# Mutating a minibinder against a YpoC-like protein

The target is a YpoC-like domain-containing protein from Fictibacillus, and the sequence used here may be just one domain of it. The site is mostly helical. One stretch supplies several arginines, while another supplies aromatic rings, an isoleucine and a group of polar side chains.

Target sequence: MLKIPESMRHPLFFGNEEQLKEGDADVPFLEELLFYNGMGSSPHPQQKQGIEAKFMKWEAASSVIRSFFSERNRKEARNPMIFQLSCFLQALMWCNGQPAGNLLGWKEEIQSLDIKPVNVIERLEMICSEPDHYHSYIQLNELFQELQKKVAAIKHNG

Starting minibinder, 86 residues: MDVVDRFKERLEERFPDADESIRRQLEEIAENFELMYDDLGDYSKQQFFAIFMSSIKSLFNLEQDVYDRVKEILKELFEEEEAEEQ

The predicted pose of the binder on its target:
Amino acid sequence: MLKIPESMRHPLFFGNEEQLKEGDADVPFLEELLFYNGMGSSPHPQQKQGIEAKFMKWEAASSVIRSFFSERNRKEARNPMIFQLSCFLQALMWCNGQPAGNLLGWKEEIQSLDIKPVNVIERLEMICSEPDHYHSYIQLNELFQELQKKVAAIKHNG
Amino acid sequence: MDVVDRFKERLEERFPDADESIRRQLEEIAENFELMYDDLGDYSKQQFFAIFMSSIKSLFNLEQDVYDRVKEILKELFEEEEAEEQ
Repeated sequence: MLKIPESMRHPLFFGNEEQLKEGDADVPFLEELLFYNGMGSSPHPQQKQGIEAKFMKWEAASSVIRSFFSERNRKEARNPMIFQLSCFLQALMWCNGQPAGNLLGWKEEIQSLDIKPVNVIERLEMICSEPDHYHSYIQLNELFQELQKKVAAIKHNG
Repeated sequence: MDVVDRFKERLEERFPDADESIRRQLEEIAENFELMYDDLGDYSKQQFFAIFMSSIKSLFNLEQDVYDRVKEILKELFEEEEAEEQ
């Protein structure tokens, strides 16, 4: 059983749940949940490796998600899109040195970030409202690519 | 003939010597157009044009020549459609 901190109880990712039972399903924000339950290290100090893993998850999943849209299957696309949105939010917060721990206040958290795609809040709002629509898949793909380029630029020790 | 069918027809016309690899890319581009056109019905032609061209660049590893020809096809189609709406 993983307790969901109050600040992370966002309905899009967790519905009305206050704790999660262990299972085989992909768990959004797993690294934060494990940390806040005393079961892991804080995720944001693992910058390059942890962030790159989230980009790799999108690359691995993106063709399968697109295939659901090709079949006009919004239902099957929905949960994978929501999970990948959580991966994007983790990469975004981690590259700014913060965990993705305040999901209820995510707009304020993102507003203050130094490293972020252009108009990211408005673009994320669109995805949150329609995660099962093809244009949200397009937008999320572009957000991942833009963030990946910005993260690569940080590699310079300047 | 609707815009999706016209776009597919123009792709065939503008790539008469496409090899198998390019043909597969064109099929994916056409499907992307159809999916976006169904999804973005309330968007202006200018918004659709920008989002579509960005999407094929981000989704597919296109050679510049292929990208440029698709761009010209879409410009022509929307200019024709605007003229027909007058």

Nothing here is measured experimentally: both the structures and the effects on binding are computational predictions.

The starting binder meets the target mainly through helices 2 and 3. Helix 2 pairs its acids with the target's arginines: Glu31 with Arg66, Glu34 and Asp38 with Arg72, and Asp39 with Arg74. Among these acids, Leu35 rests against target Phe69, Ser70, Arg72 and Tyr134. On binder helix 3, Ser54, Ser55, Ser58 and Leu59 face the target helix around Tyr137 to Gln145.

Each mutant is built from the baseline, meaning the best design so far, and is compared with it.

## Glu13 to Ala

The Glu13 to Ala mutant's predicted affinity for the target is essentially maintained. This position is on binder helix 1, and neither side chain makes a lasting contact with the target, which probably explains why losing the charge matters so little. The starting design remains the baseline.

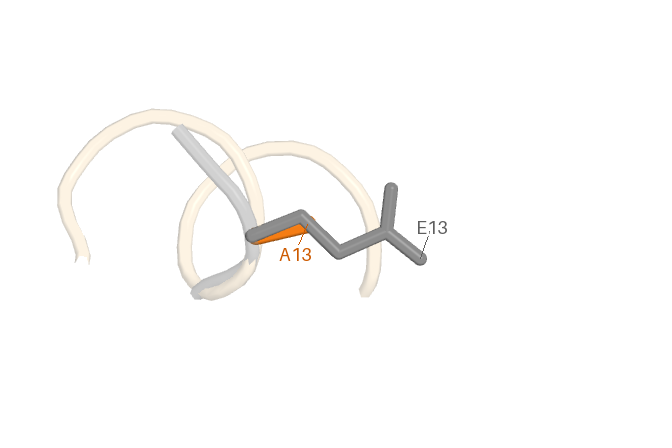
Glu13 to Ala, with no target residue near enough to draw; close-ups show the old side chain in gray, the new one in orange and target residues in blue. The close-ups each come from a single predicted structure, whose polar contacts are dashed; the text goes by what most predictions agree on, which may be fewer bonds.

## Asn32 to His

Versus the baseline, the Asn32 to His mutant is predicted to be the weaker binder. On helix 2, histidine keeps asparagine's hydrogen bond and packing with target Tyr134 and also reaches Ile138.

The losses are on binder helix 3. Although Leu59 gains contact with target Asn141, Ser54 loses its hydrogen bond to Glu142, Ser55 leaves Ile138, and Ser58 loses its backbone hydrogen bond to Gln145. The larger ring may be nudging the neighbouring helix out of place. Asn32 stays.

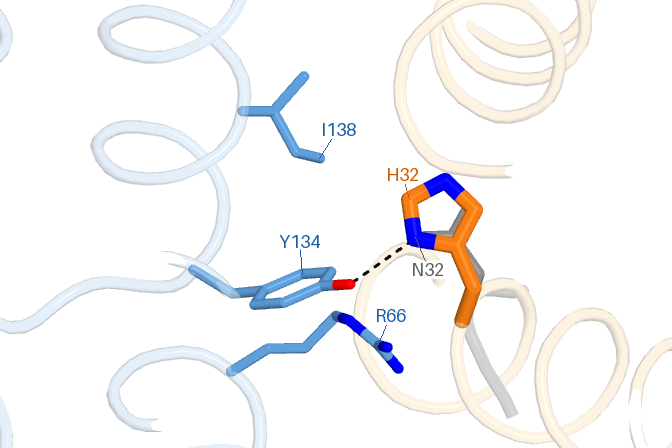
Asn32 to His beside target Arg66, Tyr134 and Ile138.

## Asp38 to Glu, Ser54 to Arg and Ser58 to Ile

The mutant combining Asp38 to Glu, Ser54 to Arg and Ser58 to Ile is predicted to bind the target far worse. On helix 2, Glu38 retains the salt bridge to target Arg72. On helix 3, Arg54 replaces a hydrogen bond to target Glu142 with packing and a salt bridge.

Ile58, however, merely lies against target Gln145, giving up serine's hydrogen bonds to that residue and Asn141, and binder Leu59 leaves target Tyr137. Extra bulk on helix 3 is a plausible cause, though this mutant cannot separate the mutations. The set is dropped.

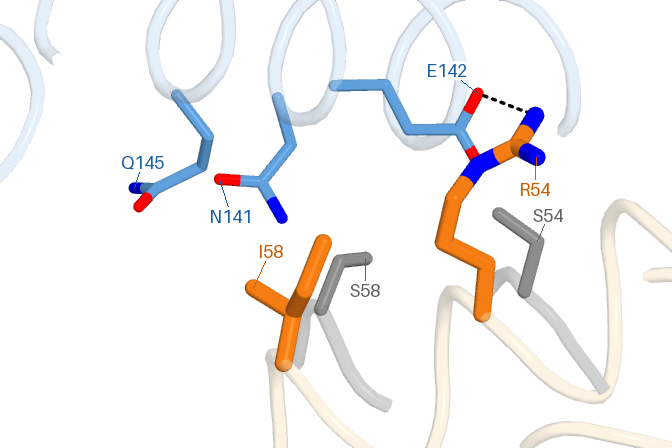
Ser58 to Ile and Ser54 to Arg with target Asn141, Glu142 and Gln145.

## Glu28 to Leu, Glu34 to Asp and Asp39 to Lys

With Glu28 to Leu, Glu34 to Asp and Asp39 to Lys, all on helix 2, predicted binding deteriorates sharply. The mutant cannot be placed reliably on the target, so only the old contacts offer clues.

Binder Glu28 only grazes target Arg66, and Glu34 pairs with Arg72. Binder Asp39 does much more, forming a salt bridge with Arg74 and hydrogen bonds to His135 and the backbone of Tyr134 and His135. Lysine would bring positive charge to a spot that appears suited to a carboxylate, making it the leading suspect. The baseline is unchanged.

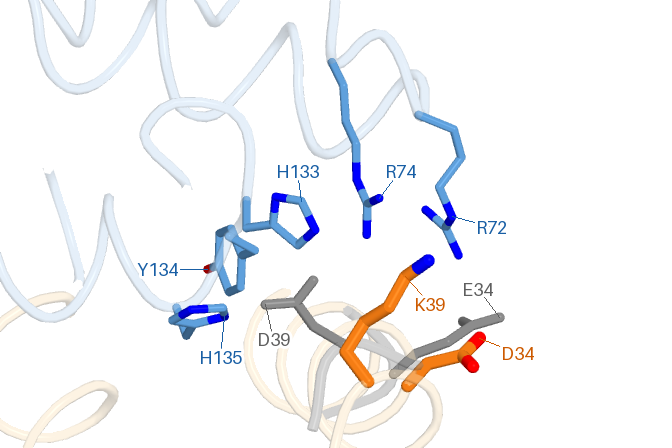
Asp39 to Lys and Glu34 to Asp, overlaid on the baseline's pose, with target Arg72, Arg74, His133, Tyr134 and His135.

## Leu35 to Ile, Leu40 to Pro and Ser58 to Asn

Applying Leu35 to Ile, Leu40 to Pro and Ser58 to Asn yields what is expected to be a much looser binder. No dependable bound structure emerges.

Each mutation carries a risk. Isoleucine branches closer to the backbone than leucine and may fit poorly against target Phe69 and Tyr134. Proline replaces a leucine that touches target His135 and could distort helix 2. Asparagine is polar but may be too long to copy serine's hydrogen bond to target Asn141. None is carried forward.

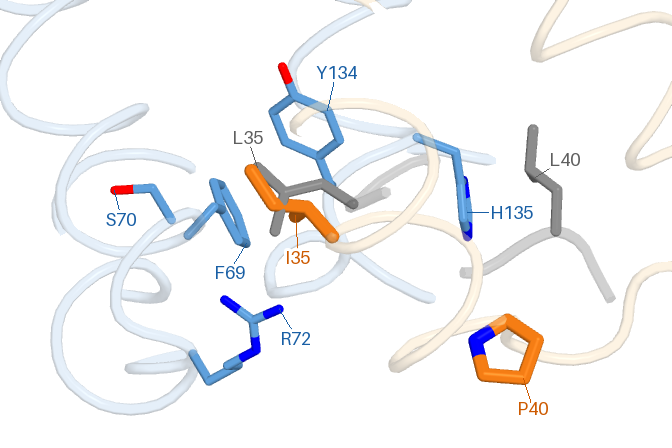
Leu35 to Ile and Leu40 to Pro with target Phe69, Ser70, Arg72, Tyr134 and His135.

## Ser58 to Tyr

The Ser58 to Tyr mutant's computed affinity decreases greatly. This helix 3 mutation alone is enough to leave the binding geometry uncertain. In the baseline, Ser58 sits close enough for its backbone to hydrogen bond with target Asn141 and Gln145, while its hydroxyl also engages Asn141. Such a close approach probably leaves little room for a ring, a reading consistent with the earlier mutants carrying isoleucine or asparagine here. Serine stays.

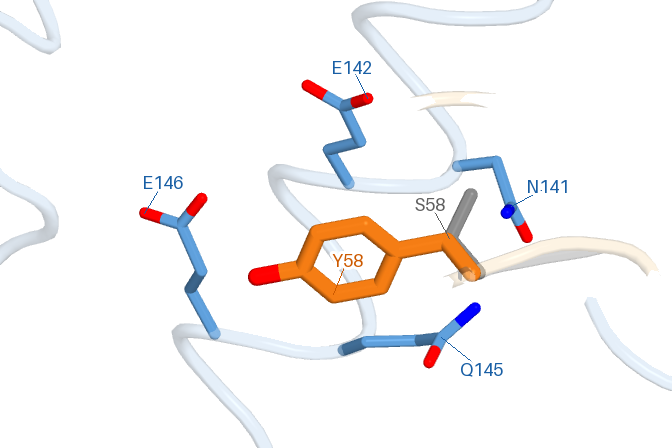
Ser58 to Tyr with target Asn141, Glu142, Gln145 and Glu146.

## Glu34 to Tyr

Against the baseline, Glu34 to Tyr is modelled as the weaker binder. Tyrosine still hydrogen bonds to target Arg72 from helix 2, but the salt bridge is gone, and neighbouring binder Leu35 loses its packing against Phe69 and Arg72. A new salt bridge from binder Glu28 to target Arg66 apparently does not compensate, and Glu34 is retained.

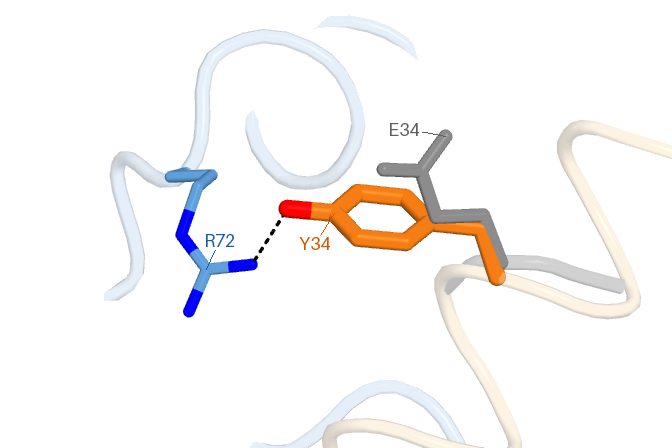
Glu34 to Tyr beside target Arg72.

## Asp38 to Glu

On its own, Asp38 to Glu gives a mutant predicted to bind the target better. Either acid forms a salt bridge from helix 2 to target Arg72, and the only other change is that binder Asp39 stops packing against target Tyr134. The contacts therefore do not explain the gain, although the extra methylene may allow a more relaxed ion pair.

Glu38 joins the baseline. Its earlier poor showing alongside Arg54 and Ile58 now looks attributable to one or both of those partners.

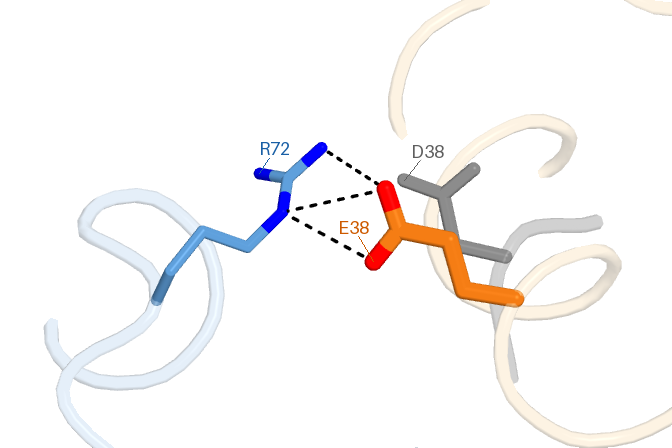
Asp38 to Glu beside target Arg72.

## Glu31 to Met, Glu38 to Thr and Asp39 to Gly

For the mutant with Glu31 to Met, Glu38 to Thr and Asp39 to Gly, binding is expected to deteriorate severely. Its position on the target is unresolved. These mutations strip helix 2 of acids that pair with target Arg66, Arg72 and Arg74, respectively, and glycine may also destabilize the helix. Lost charge complementarity is a reasonable explanation, without singling out any position. The baseline stands.

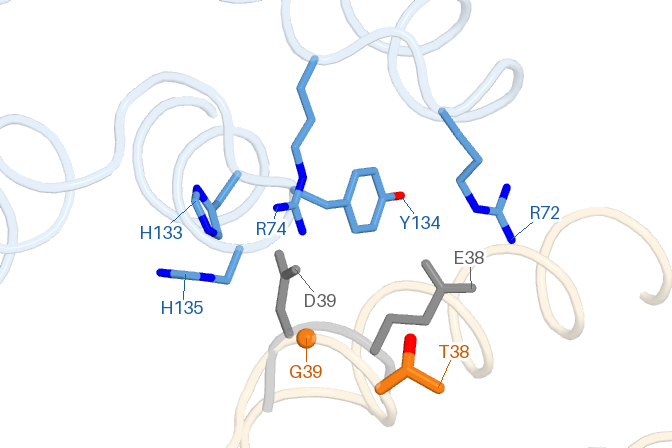
Asp39 to Gly and Glu38 to Thr, overlaid on the baseline's pose, with target Arg72, Arg74, His133, Tyr134 and His135.

## Glu34 to Gln, Leu35 to Tyr and Asp39 to Tyr

Glu34 to Gln, Leu35 to Tyr and Asp39 to Tyr together yield a far looser binder in the prediction. Again there is no trustworthy complex to inspect. Helix 2 loses charges facing target Arg72 and Arg74 and gains large rings where smaller side chains sit against Tyr134. Crowding and weaker electrostatic attraction could both contribute. The mutant is set aside.

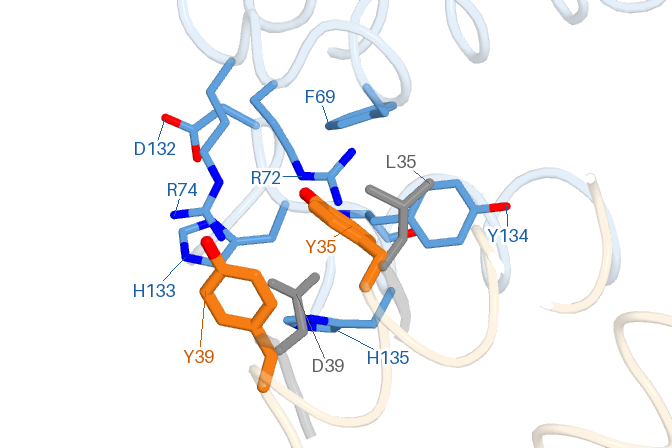
Leu35 to Tyr and Asp39 to Tyr, overlaid on the baseline's pose, with target Phe69, Arg72, Arg74, Asp132, His133, Tyr134 and His135.

## Asp5 to Glu, Asp39 to Glu and Asn61 to Asp

With Asp5 to Glu, Asp39 to Glu and Asn61 to Asp, predicted affinity increases. Binder positions 5, on helix 1, and 61, in a loop, have no persistent target contact before or after. Glu39 preserves the salt bridge to target Arg74 and the hydrogen bonds to His135 and the backbone of Tyr134 and His135. It still touches His133, while its other packing shifts from His135 to Tyr134.

Unlike lysine, glycine and tyrosine, glutamate keeps the carboxylate, which probably explains why it is accommodated. The gain cannot be assigned to any one mutation, and all three enter the baseline.

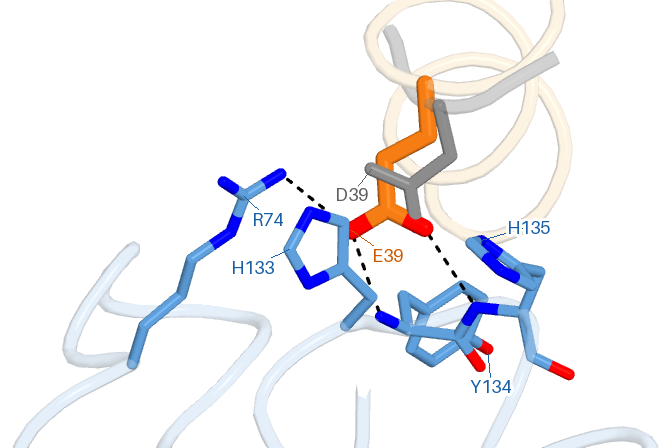
Asp39 to Glu with target Arg74, His133, Tyr134 and His135.

## Met36 to Leu

Compared with that baseline, the Met36 to Leu mutant is predicted to be the stronger binder. Methionine at this helix 2 position lies against target Tyr134 and Ile138. Leucine keeps Tyr134 and trades Ile138 for His135. Its compact, branched shape may suit those adjacent rings, and it has less flexibility to lose on binding. Leu36 is carried forward.

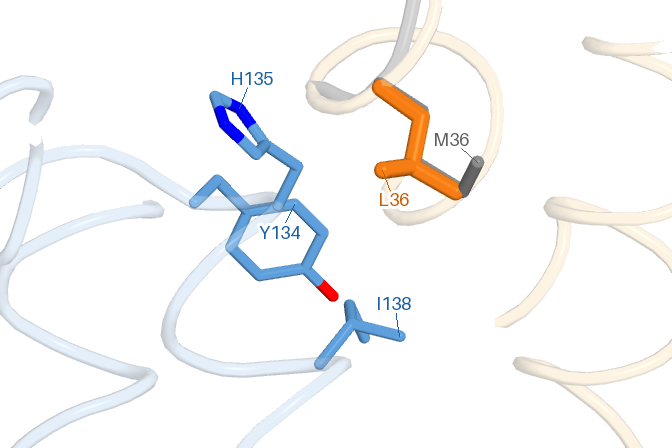
Met36 to Leu with target Tyr134, His135 and Ile138.

## Leu35 to Ile, Ser55 to Leu and Ser58 to Pro

The mutant carrying Leu35 to Ile, Ser55 to Leu and Ser58 to Pro is computed to bind much worse. It has no well-defined docking arrangement, so the causes are inferred. Ile35 reshapes the helix 2 contact with target Phe69 and Tyr134, and Leu55 adds bulk where serine already touches target Ile138. Pro58 removes the hydroxyl that bonds to target Asn141 and may bend helix 3. None is kept.

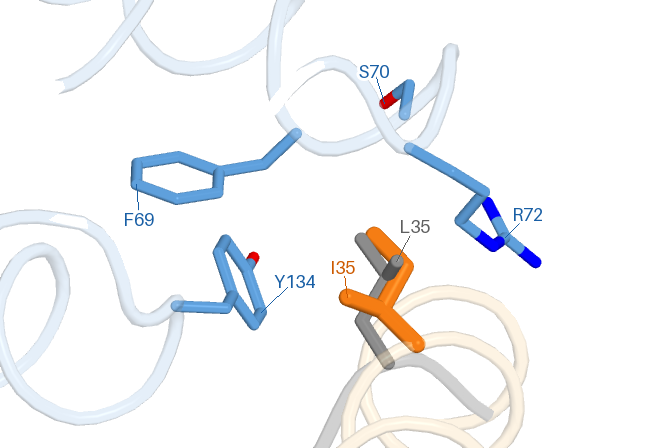
Leu35 to Ile with target Phe69, Ser70, Arg72 and Tyr134.

## Glu34 to Asp, Ile51 to Leu and Ser55 to Gly

For Glu34 to Asp, Ile51 to Leu and Ser55 to Gly combined, modelled binding deteriorates steeply. The contacts give little hint why. Asp34 still pairs with target Arg72. On helix 3, Leu51 newly reaches target His135, Ile138 and Gln139, while Gly55 swaps packing against Ile138 for a backbone hydrogen bond to Glu142. Target Ile138 also loses binder Leu59 but gains Leu36.

Glycine may weaken the helix, or the shorter acid may strain its ion pair. Either way, new contacts do not guarantee a better prediction, and the baseline holds.

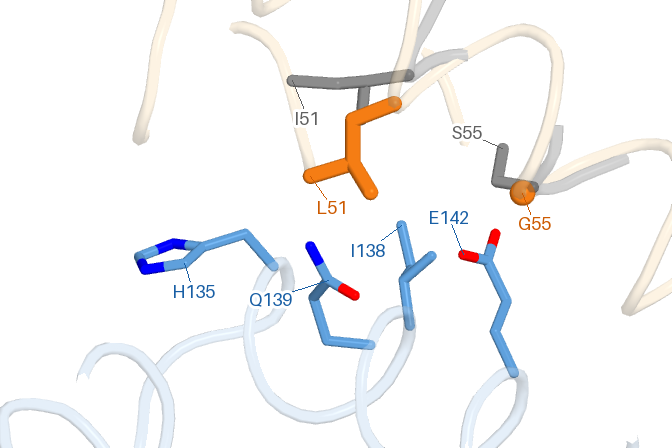
Ser55 to Gly and Ile51 to Leu with target His135, Ile138, Gln139 and Glu142.

## Leu35 to Ala

Leu35 to Ala, applied alone, is predicted to yield a much looser binder. Alanine still touches target Tyr134 but no longer reaches Phe69, Ser70 or Arg72. The effect spreads along binder helix 2: Glu31 loses its links to target Arg66 and Ser70, and Glu34 loses its salt bridge to Arg72. Leucine thus seems to seat the helix so that nearby acids can meet their partners, and it stays.

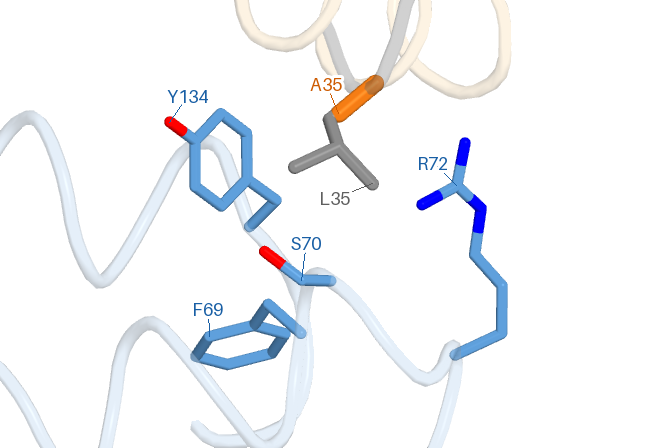
Leu35 to Ala with target Phe69, Ser70, Arg72 and Tyr134.

## Leu59 to Ala

The Leu59 to Ala mutant's predicted affinity falls a long way. In the current baseline, this helix 3 leucine rests on target Ile138. Alanine only brushes Asn141, and binder Ser58 loses its hydrogen bond to that same target residue. Here too, a hydrophobic side chain appears to support a polar contact next door. The mutation is discarded.

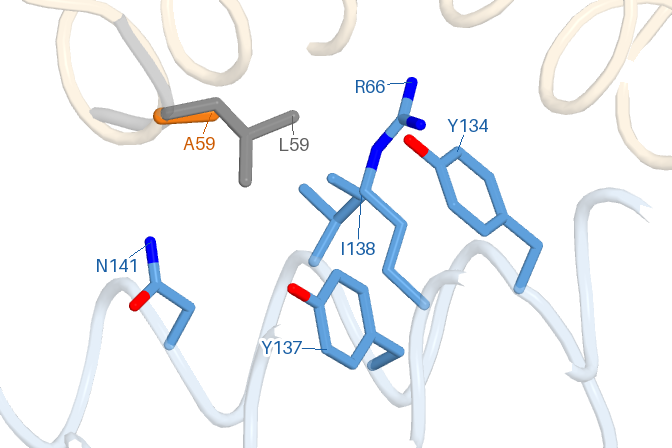
Leu59 to Ala with target Arg66, Tyr134, Tyr137, Ile138 and Asn141.

## The resulting design and what the target wants

The best design overall carries Asp5 to Glu, Met36 to Leu, Asp38 to Glu, Asp39 to Glu and Asn61 to Asp. Although each mutation is conservative, this design is predicted to bind far better than the starting one, and its interface is modelled with confidence.

Final sequence: MDVVERFKERLEERFPDADESIRRQLEEIAENFELLYEELGDYSKQQFFAIFMSSIKSLFDLEQDVYDRVKEILKELFEEEEAEEQ

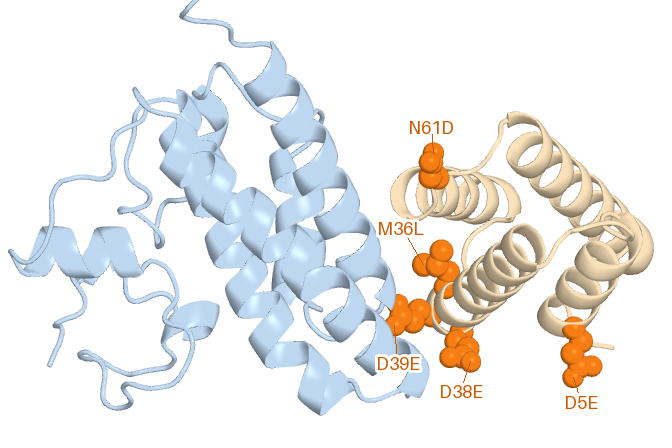
The whole final complex, with the target in pale blue, the binder in pale orange and side chains that differ from the start as orange spheres.

The predictions favor an acidic face on binder helix 2, with Glu31 meeting target Arg66, Glu34 and Glu38 meeting Arg72, and Glu39 engaging Arg74 and the backbone of Tyr134 and His135. Glutamate is preferred to aspartate at position 38, while its separate benefit at 39 is untested. Among these acids, the predictions favor leucine at binder position 35, against target Phe69 and Tyr134, and at 36, against Tyr134 and His135. Asparagine is preferred to histidine at binder position 32.

On binder helix 3, they favor a small polar Ser58 beside target Asn141 and Gln145, supported by Leu59 on Ile138. Keeping serine at 54 and 55 looks prudent, though those positions change only in combinations.

They argue against trimming Leu35 or Leu59 to alanine, adding bulk at position 58, and removing or reversing the charges that face the target's arginines. Proline and glycine in the interface helices also look best avoided, with the caveat that neither is tested alone.